# Side-chain requirements for a nanobody against a YbgC/FadM thioesterase

This site on a YbgC/FadM family acyl-CoA thioesterase from Pseudomonadota posed a problem of mixed chemistry. Its strands placed nonpolar side chains among charged ones, while an adjoining loop exposed backbone groups, so a binder had to cover hydrophobic surface while satisfying nearby polar atoms. All structures and binding effects described here were computed and would need experimental confirmation.

Target sequence: MNELKKEPFVWQLRVYFEDTDAGGVVYHSRYLNFFERARTEMLRAMGVSQTELREKHNLIWVVLDMNVKFRKAARLDDELLVDADLLWVKGVRQGFRQKMTRISDGATVAEAELSAVMLHADSLKPARMPDWIKAELLQNAE

Starting nanobody (VHH) sequence: QVQLQESGGGLVQAGGSLRLSCAASGSTLSFDLMGWYRQAPGKQREFVAISYYGQLFYAGSVKGRFTISRDNAKNTVYLQMNSLEPEDTAVYYCNVMLGYRVYWGQGTQVTVSA

Predicted starting complex, target first:
Amino acid sequence: MNELKKEPFVWQLRVYFEDTDAGGVVYHSRYLNFFERARTEMLRAMGVSQTELREKHNLIWVVLDMNVKFRKAARLDDELLVDADLLWVKGVRQGFRQKMTRISDGATVAEAELSAVMLHADSLKPARMPDWIKAELLQNAE
Amino acid sequence: QVQLQESGGGLVQAGGSLRLSCAASGSTLSFDLMGWYRQAPGKQREFVAISYYGQLFYAGSVKGRFTISRDNAKNTVYLQMNSLEPEDTAVYYCNVMLGYRVYWGQGTQVTVSA
């Protein structure tokens, strides 16, 4: 099947003044927000909002750990492409890989690998990923 | 040891067209990004177009006139430039990204005469 490797989800964003320090460089914690935005928009692209996940499915999605490599500083007004790629699902946990690329020069700004878990929104106990979400995401994960 | 070979530059009259090609060698893996940038005399290199995982992005000044495409089997990226204007005169560079590393070509001159 020639579609075994589908393209990762990609989200475009711009660095705003609020993301930077006094020197115009993005503060390192803001990179985590950018990665999260990409994952949120990936879910929306599948037709599910974070609110719907909570209200209709009694689920929330939380990050357990994240390893980030900061390659080059992003600056005010940079436009970034942030991808999100589901690598694996093991029990109640999932692993993602994300890369952040600056449009103006094609540079890799940051990379992340993370694990996440779904929880029941009411009890905060671990929950399995719904099969329809897993099926949609794993077509890309291989 | 990725190497890039650009071709297709030259002199063209305003309103004309050119097609640039950039073939990448030294890797059997697909590139995450393949793109075109340009540098006019006395100016900084600027973004023109990129293909990032098959999604296409264009600078505002070229949108609607330029089209980027790629042939993954040949590891080649193209830039079709239509309705060329004198301000499009520049050295055009291709680049590719493999992993986190970016590789640049040597550039090809495009000159658009009035």

Residues were numbered sequentially along each chain, without an antibody numbering scheme. Initially, the binder's CDR2 lay across the target strands, CDR1 residue D32 formed a salt bridge with target K99, and CDR3 reached target K99 and T108. Framework residues Y37 and F47 met the target loop at I103–G106. Each candidate carried replacements in the working design, the best binder up to that point, and was compared with it.

## CDR2 and the target strands

G54S altered a CDR2 glycine whose backbone hydrogen-bonded to target E7. In this binder, the replacement was predicted to boost binding. Serine kept the backbone bond and added one from its side chain, suggesting that a small hydroxyl suited the glutamate. Binder Y52 also shifted its contacts away from target T101. G54S entered the working design.

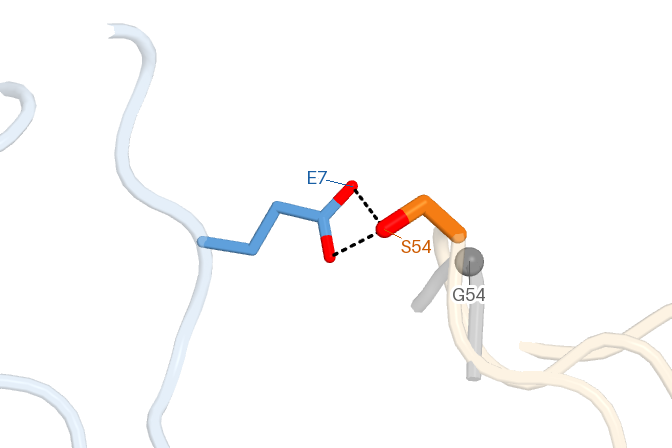
G54S beside target E7, with the old side chain in gray, the new one in orange and target residues in blue. In every panel, a dashed line is a polar contact in that particular model; the description keeps to bonds found in a majority of the models.

S54N exchanged that serine, bonded to target E7 through both backbone and side chain, for an amide. It left the predicted hold on the target looser. Asparagine retained the backbone bond, but its side chain merely rested against E7, perhaps because its donor was less well positioned. S54 stayed.

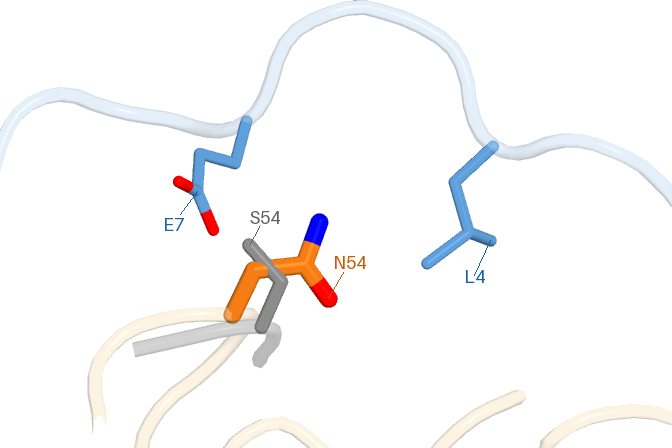
S54N with target L4 and E7.

Y52T shortened a tyrosine that lay against target V10, L81 and D83 and hydrogen-bonded to D83. The computed binding call was a large loss. No reliable pose emerged. Threonine offered a hydroxyl but probably lacked the reach and surface of the ring, and Y52 was retained.

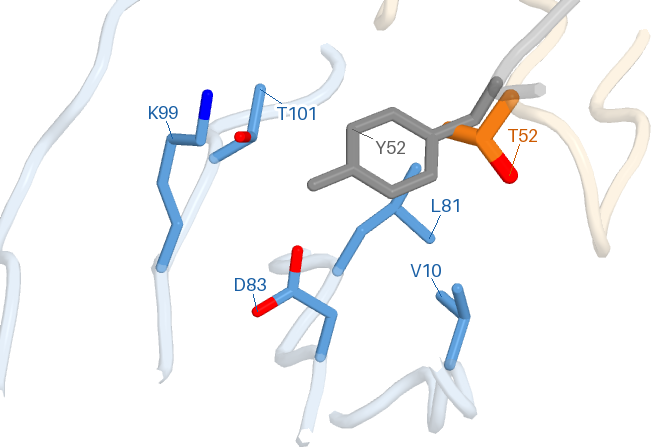
Y52T overlaid on the working design's pose, with target V10, L81, D83, K99 and T101.

## Around target K99 and D83

D32E/G99V/Y100W changed the binder's salt-bridge partner for target K99, a glycine whose backbone bonded to that lysine, and a tyrosine that touched target R71 and T108 and bonded to T108 through its backbone. Together they were predicted to leave binding essentially unaltered. The salt bridge and the backbone bond to K99 persisted, while W100 touched the same residues without the T108 bond. Conserved contacts may have explained the result, although opposing effects could have cancelled. The set was not adopted.

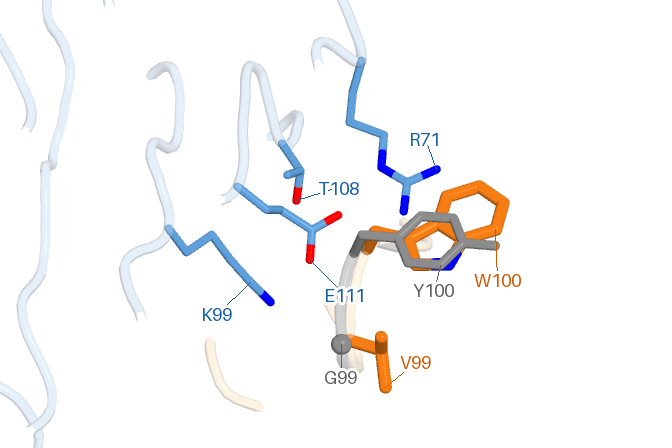
Y100W and G99V with target R71, K99, T108 and E111.

Y52K put a positive charge in place of the ring that contacted target V10, L81 and D83. It left the modelled hold far looser. Lysine still touched V10 and L81, formed a salt bridge with D83 and hydrogen-bonded to target T101, so the contacts alone did not explain the loss. A flexible, charged chain may have been a poor substitute for a broad ring. Y52 stayed.

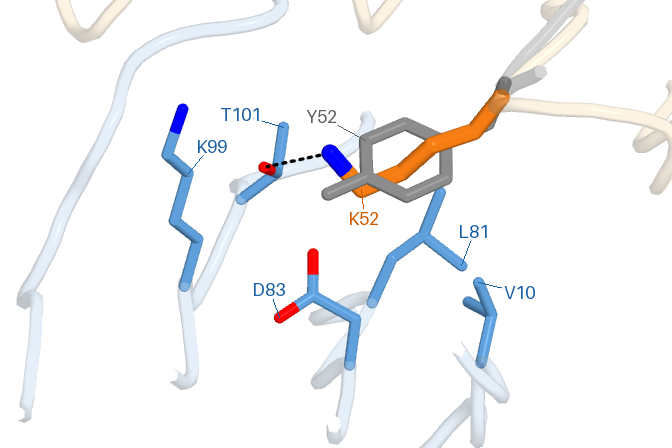
Y52K with target V10, L81, D83, K99 and T101.

Y53I replaced the neighboring tyrosine, which rested on target E7 and P8. The predicted effect on binding was a loss, and the candidate was dropped. Isoleucine touched both residues, but binder S54 lost its backbone bond to E7. The ring may have helped position this part of CDR2.

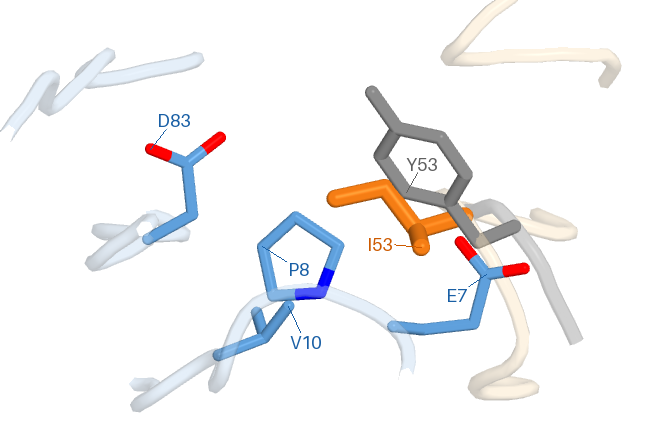
Y53I with target E7, P8, V10 and D83.

## The target loop and the binder's aromatic residues

V102N changed a CDR3 valine that only grazed target D105, G106 and A107. In this binder, it was predicted to strengthen binding. Asparagine hydrogen-bonded to the backbone of G106, and binder Y52 regained its contact and hydrogen bond with target T101. An amide plausibly suited the exposed loop backbone better than a nonpolar group. V102N joined the working design.

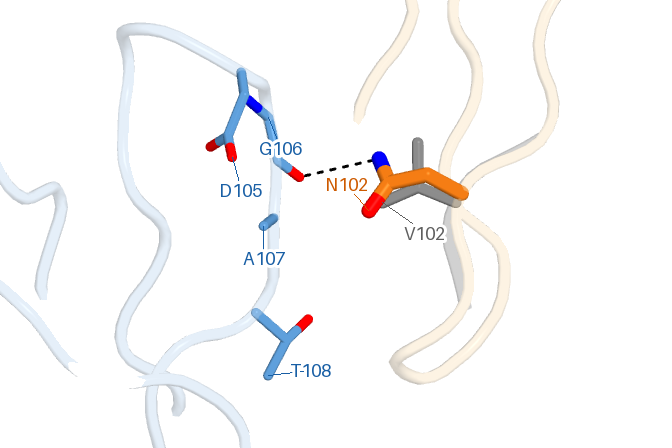
V102N with target D105, G106, A107 and T108.

Y100S removed the CDR3 ring that lay against target R71 and T108, at a position whose backbone bonded to T108. The computed hold remained about as it was. Serine kept only a contact with T108, implying that the ring and backbone bond contributed little overall. Y100 remained in place.

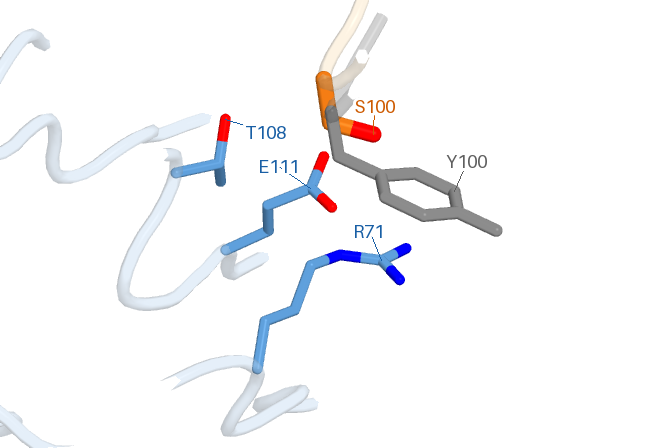
Y100S with target R71, T108 and E111.

Y52M/Y53N/F57Q replaced the CDR2 aromatics: Y52 on target V10, L81, D83 and T101, Y53 on E7 and P8, and F57 on Q12 and L81. The modelled outcome was a large loss of binding, and the candidate could not be placed with confidence. Reduced coverage of the strands was a likely cause, but the individual effects were not separable. The set was discarded.

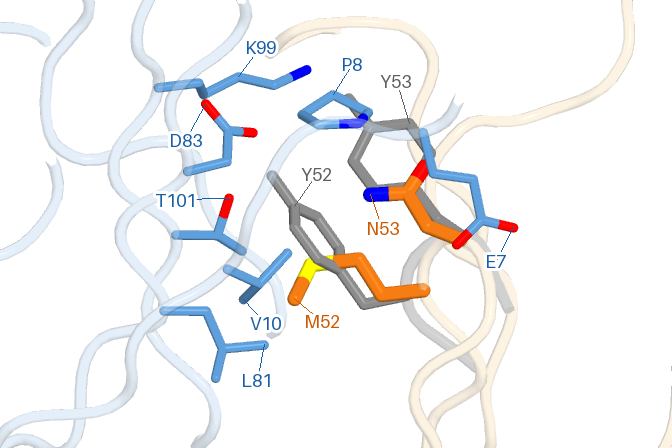
Y52M and Y53N overlaid on the working design's pose, with target E7, P8, V10, L81, D83, K99 and T101.

## CDR3 beside target K99

G99F added a bulky ring to the binder glycine whose backbone bonded to target K99. The replacement was predicted to reduce binding and was rejected. Phenylalanine made no persistent target contact, so its bulk may have disturbed the loop without supplying anything in return.

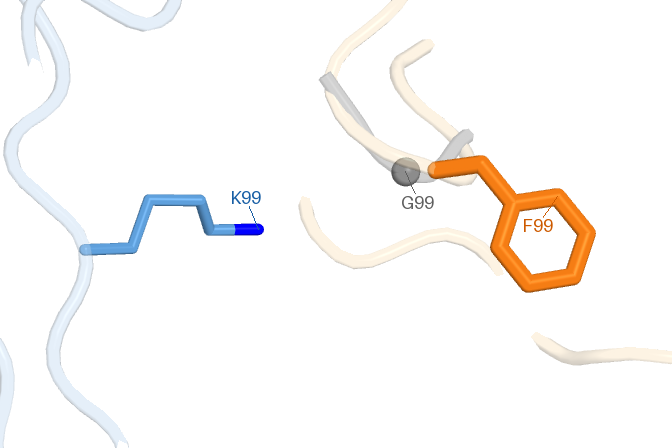
Binder G99F beside target K99.

G99D placed a carboxylate at the same lysine-bonded position. It left the expected hold essentially as it was. Aspartate formed no salt bridge and also lacked lasting target contacts, showing that loss of the backbone bond need not be costly. Meanwhile, binder Y53 gained contacts with target V10 and D83, including a hydrogen bond to D83, which may have compensated. G99 stayed.

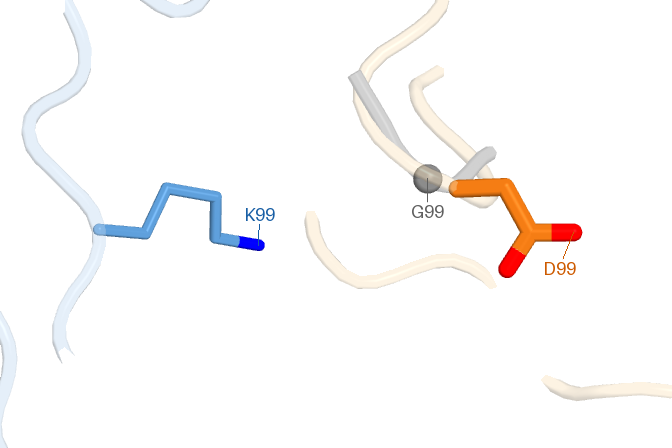
Binder G99D beside target K99.

## Positions across the CDRs

I50V trimmed a CDR2 isoleucine that brushed target L81. The computed binding call was no appreciable change. Valine had no consistent target contact, binder F57 picked up target I103, and Y52 lost its hydrogen bond to target T101. The removed carbon apparently mattered little, and I50 was kept.

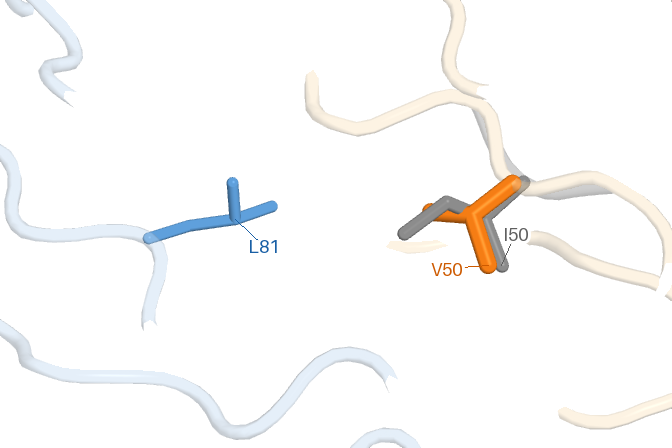
I50V with target L81.

R101S replaced a CDR3 arginine that had no sustained contact with the target. In this binder, it was not predicted to alter binding appreciably. Serine likewise stayed clear, consistent with a side chain outside the interface, although binder Y100 lost its backbone bond to target T108. The replacement was not carried forward.

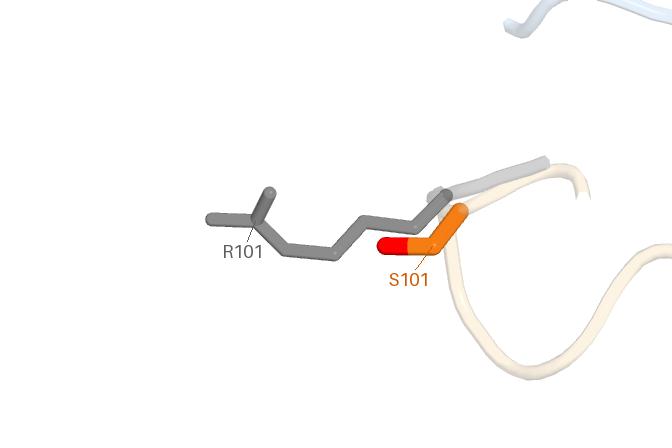
Binder R101S, with no target residue close enough to be drawn.

Y53D/S54V/Y100V altered the ring on target E7 and P8, the serine bonded to E7, and the ring on R71 and T108. The combination left the predicted hold far looser and was discarded. D53 touched only P8, V54 touched E7 without hydrogen bonds, and V100 contacted R71, T108 and E111 without the backbone bond. Removing donors and adding negative charge near E7 was a plausible cause, though no replacement was isolated.

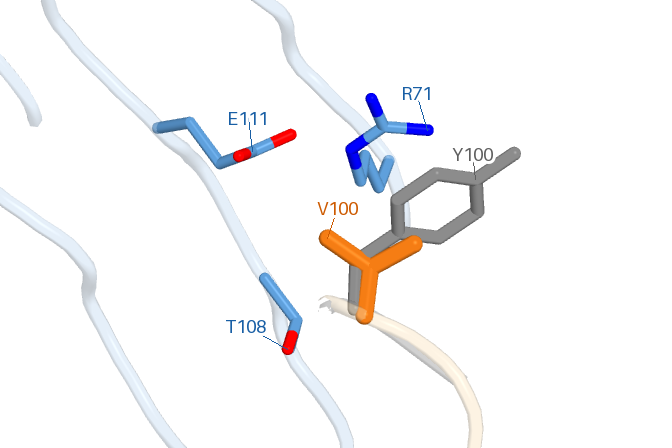
Y100V with target R71, T108 and E111.

L33A/Y52S/F57A shrank a CDR1 leucine that skimmed target T101 and G106, the tyrosine on V10, L81, D83 and T101, and the phenylalanine on Q12 and L81. The predicted result was a large loss of binding, with no dependable pose. This agreed with the earlier sensitivity of Y52, although the other truncations could have contributed. None was retained.

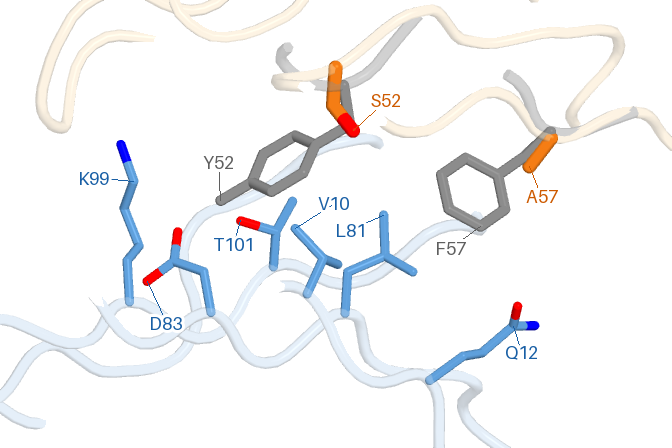
Y52S and F57A overlaid on the working design's pose, with target V10, Q12, L81, D83, K99 and T101.

Y53S exchanged the tyrosine on target E7 and P8 for a small polar residue. It was predicted to weaken binding. Serine touched only P8, and binder S54 again lost its backbone bond to E7. As with isoleucine, this suggested that the ring supported its neighbor's geometry. Y53 stayed.

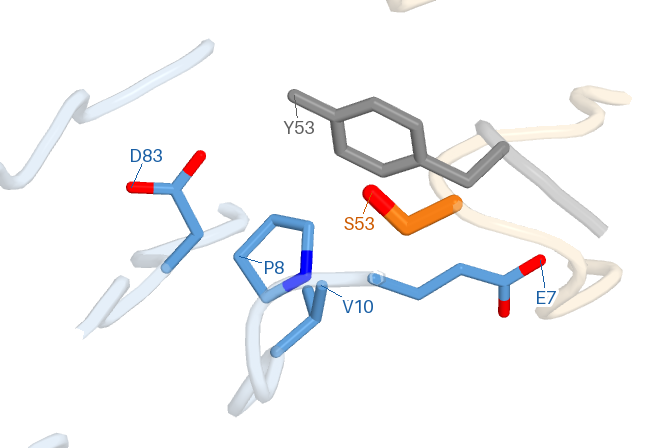
Y53S with target E7, P8, V10 and D83.

Y53I/G99I/N102F changed the ring on target E7 and P8, the glycine bonded to target K99, and the asparagine bonded to target G106. The modelled hold became far looser, and no credible pose was found. Y53I had already been unfavorable alone, and added nonpolar bulk in CDR3 may have compounded it. The candidate was set aside.

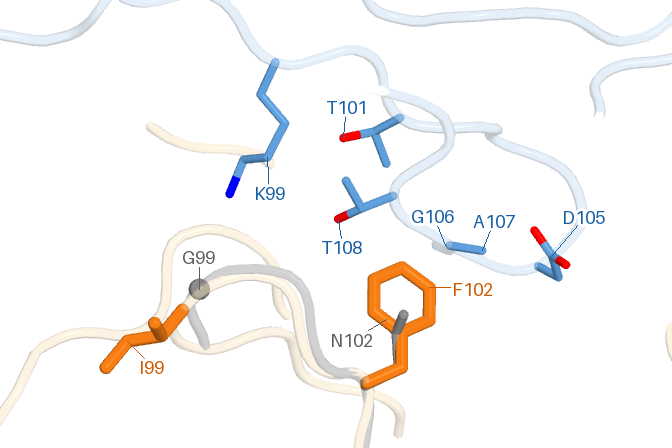
N102F and G99I overlaid on the working design's pose, with target K99, T101, D105, G106, A107 and T108.

F57Y/M97N/Y100S altered the phenylalanine on target Q12 and L81, a CDR3 methionine in marginal contact with target K99, T101, G106 and T108, and the tyrosine on R71 and T108. The computed binding call was a gain. Y57 preserved the ring's contacts, S100 touched R71, and N97 hydrogen-bonded to target K99, T108 and the G106 backbone. Binder G99 also gained a backbone bond to T108, while Y52 lost its bond to target T101. The N97 network offered a plausible explanation, especially as Y100S alone had been neutral, but neither M97N nor F57Y was tested separately. The whole set entered the working design.

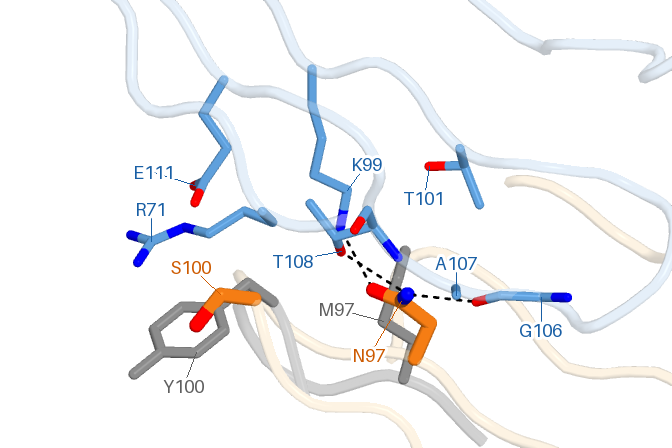
M97N and Y100S with target R71, K99, T101, G106, A107, T108 and E111.

## The assembled interface

The best design overall carried G54S/F57Y/M97N/Y100S/V102N. It was predicted to bind far better than the starting nanobody, with a confidently modelled interface.

Final sequence: QVQLQESGGGLVQAGGSLRLSCAASGSTLSFDLMGWYRQAPGKQREFVAISYYSQLYYAGSVKGRFTISRDNAKNTVYLQMNSLEPEDTAVYYCNVNLGSRNYWGQGTQVTVSA

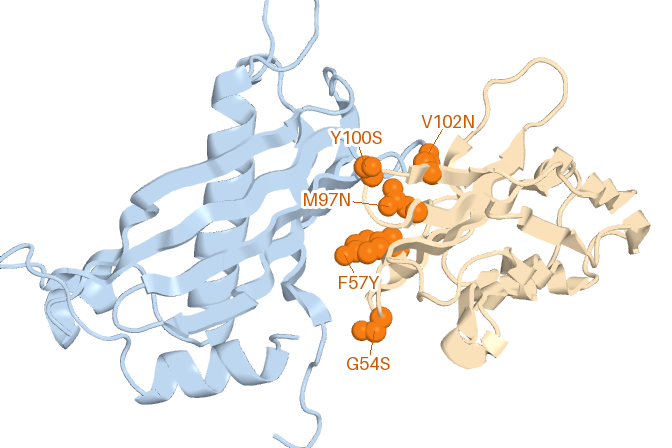
The whole final complex, with the target in pale blue, the binder in pale orange and side chains that differ from the start as orange spheres.

The predictions favored aromatic coverage of the target strands. Binder position 52 called for tyrosine over target V10, L81, D83 and T101, and position 53 preferred its ring on E7 and P8. Position 57 retained an aromatic on Q12 and L81, though it was never varied alone. An acidic residue at binder 32 paired with target K99, while framework Y37 and F47, neither of them varied, met the target loop.

Around that core, the predictions favored compact polar side chains: serine at 54 for target E7, asparagine at 102 beside G106 and, less certainly, asparagine at 97 among K99, G106 and T108. In the final model N102 touched G106 without its earlier hydrogen bond, and N97 bonded to that backbone. Binder positions 50, 100 and 101 tolerated the smaller residues tried singly. The predictions argued against removing the rings at 52 or 53, lengthening S54 to asparagine, or placing phenylalanine at 99, and charge complementarity at 52 or 99 brought no computed gain.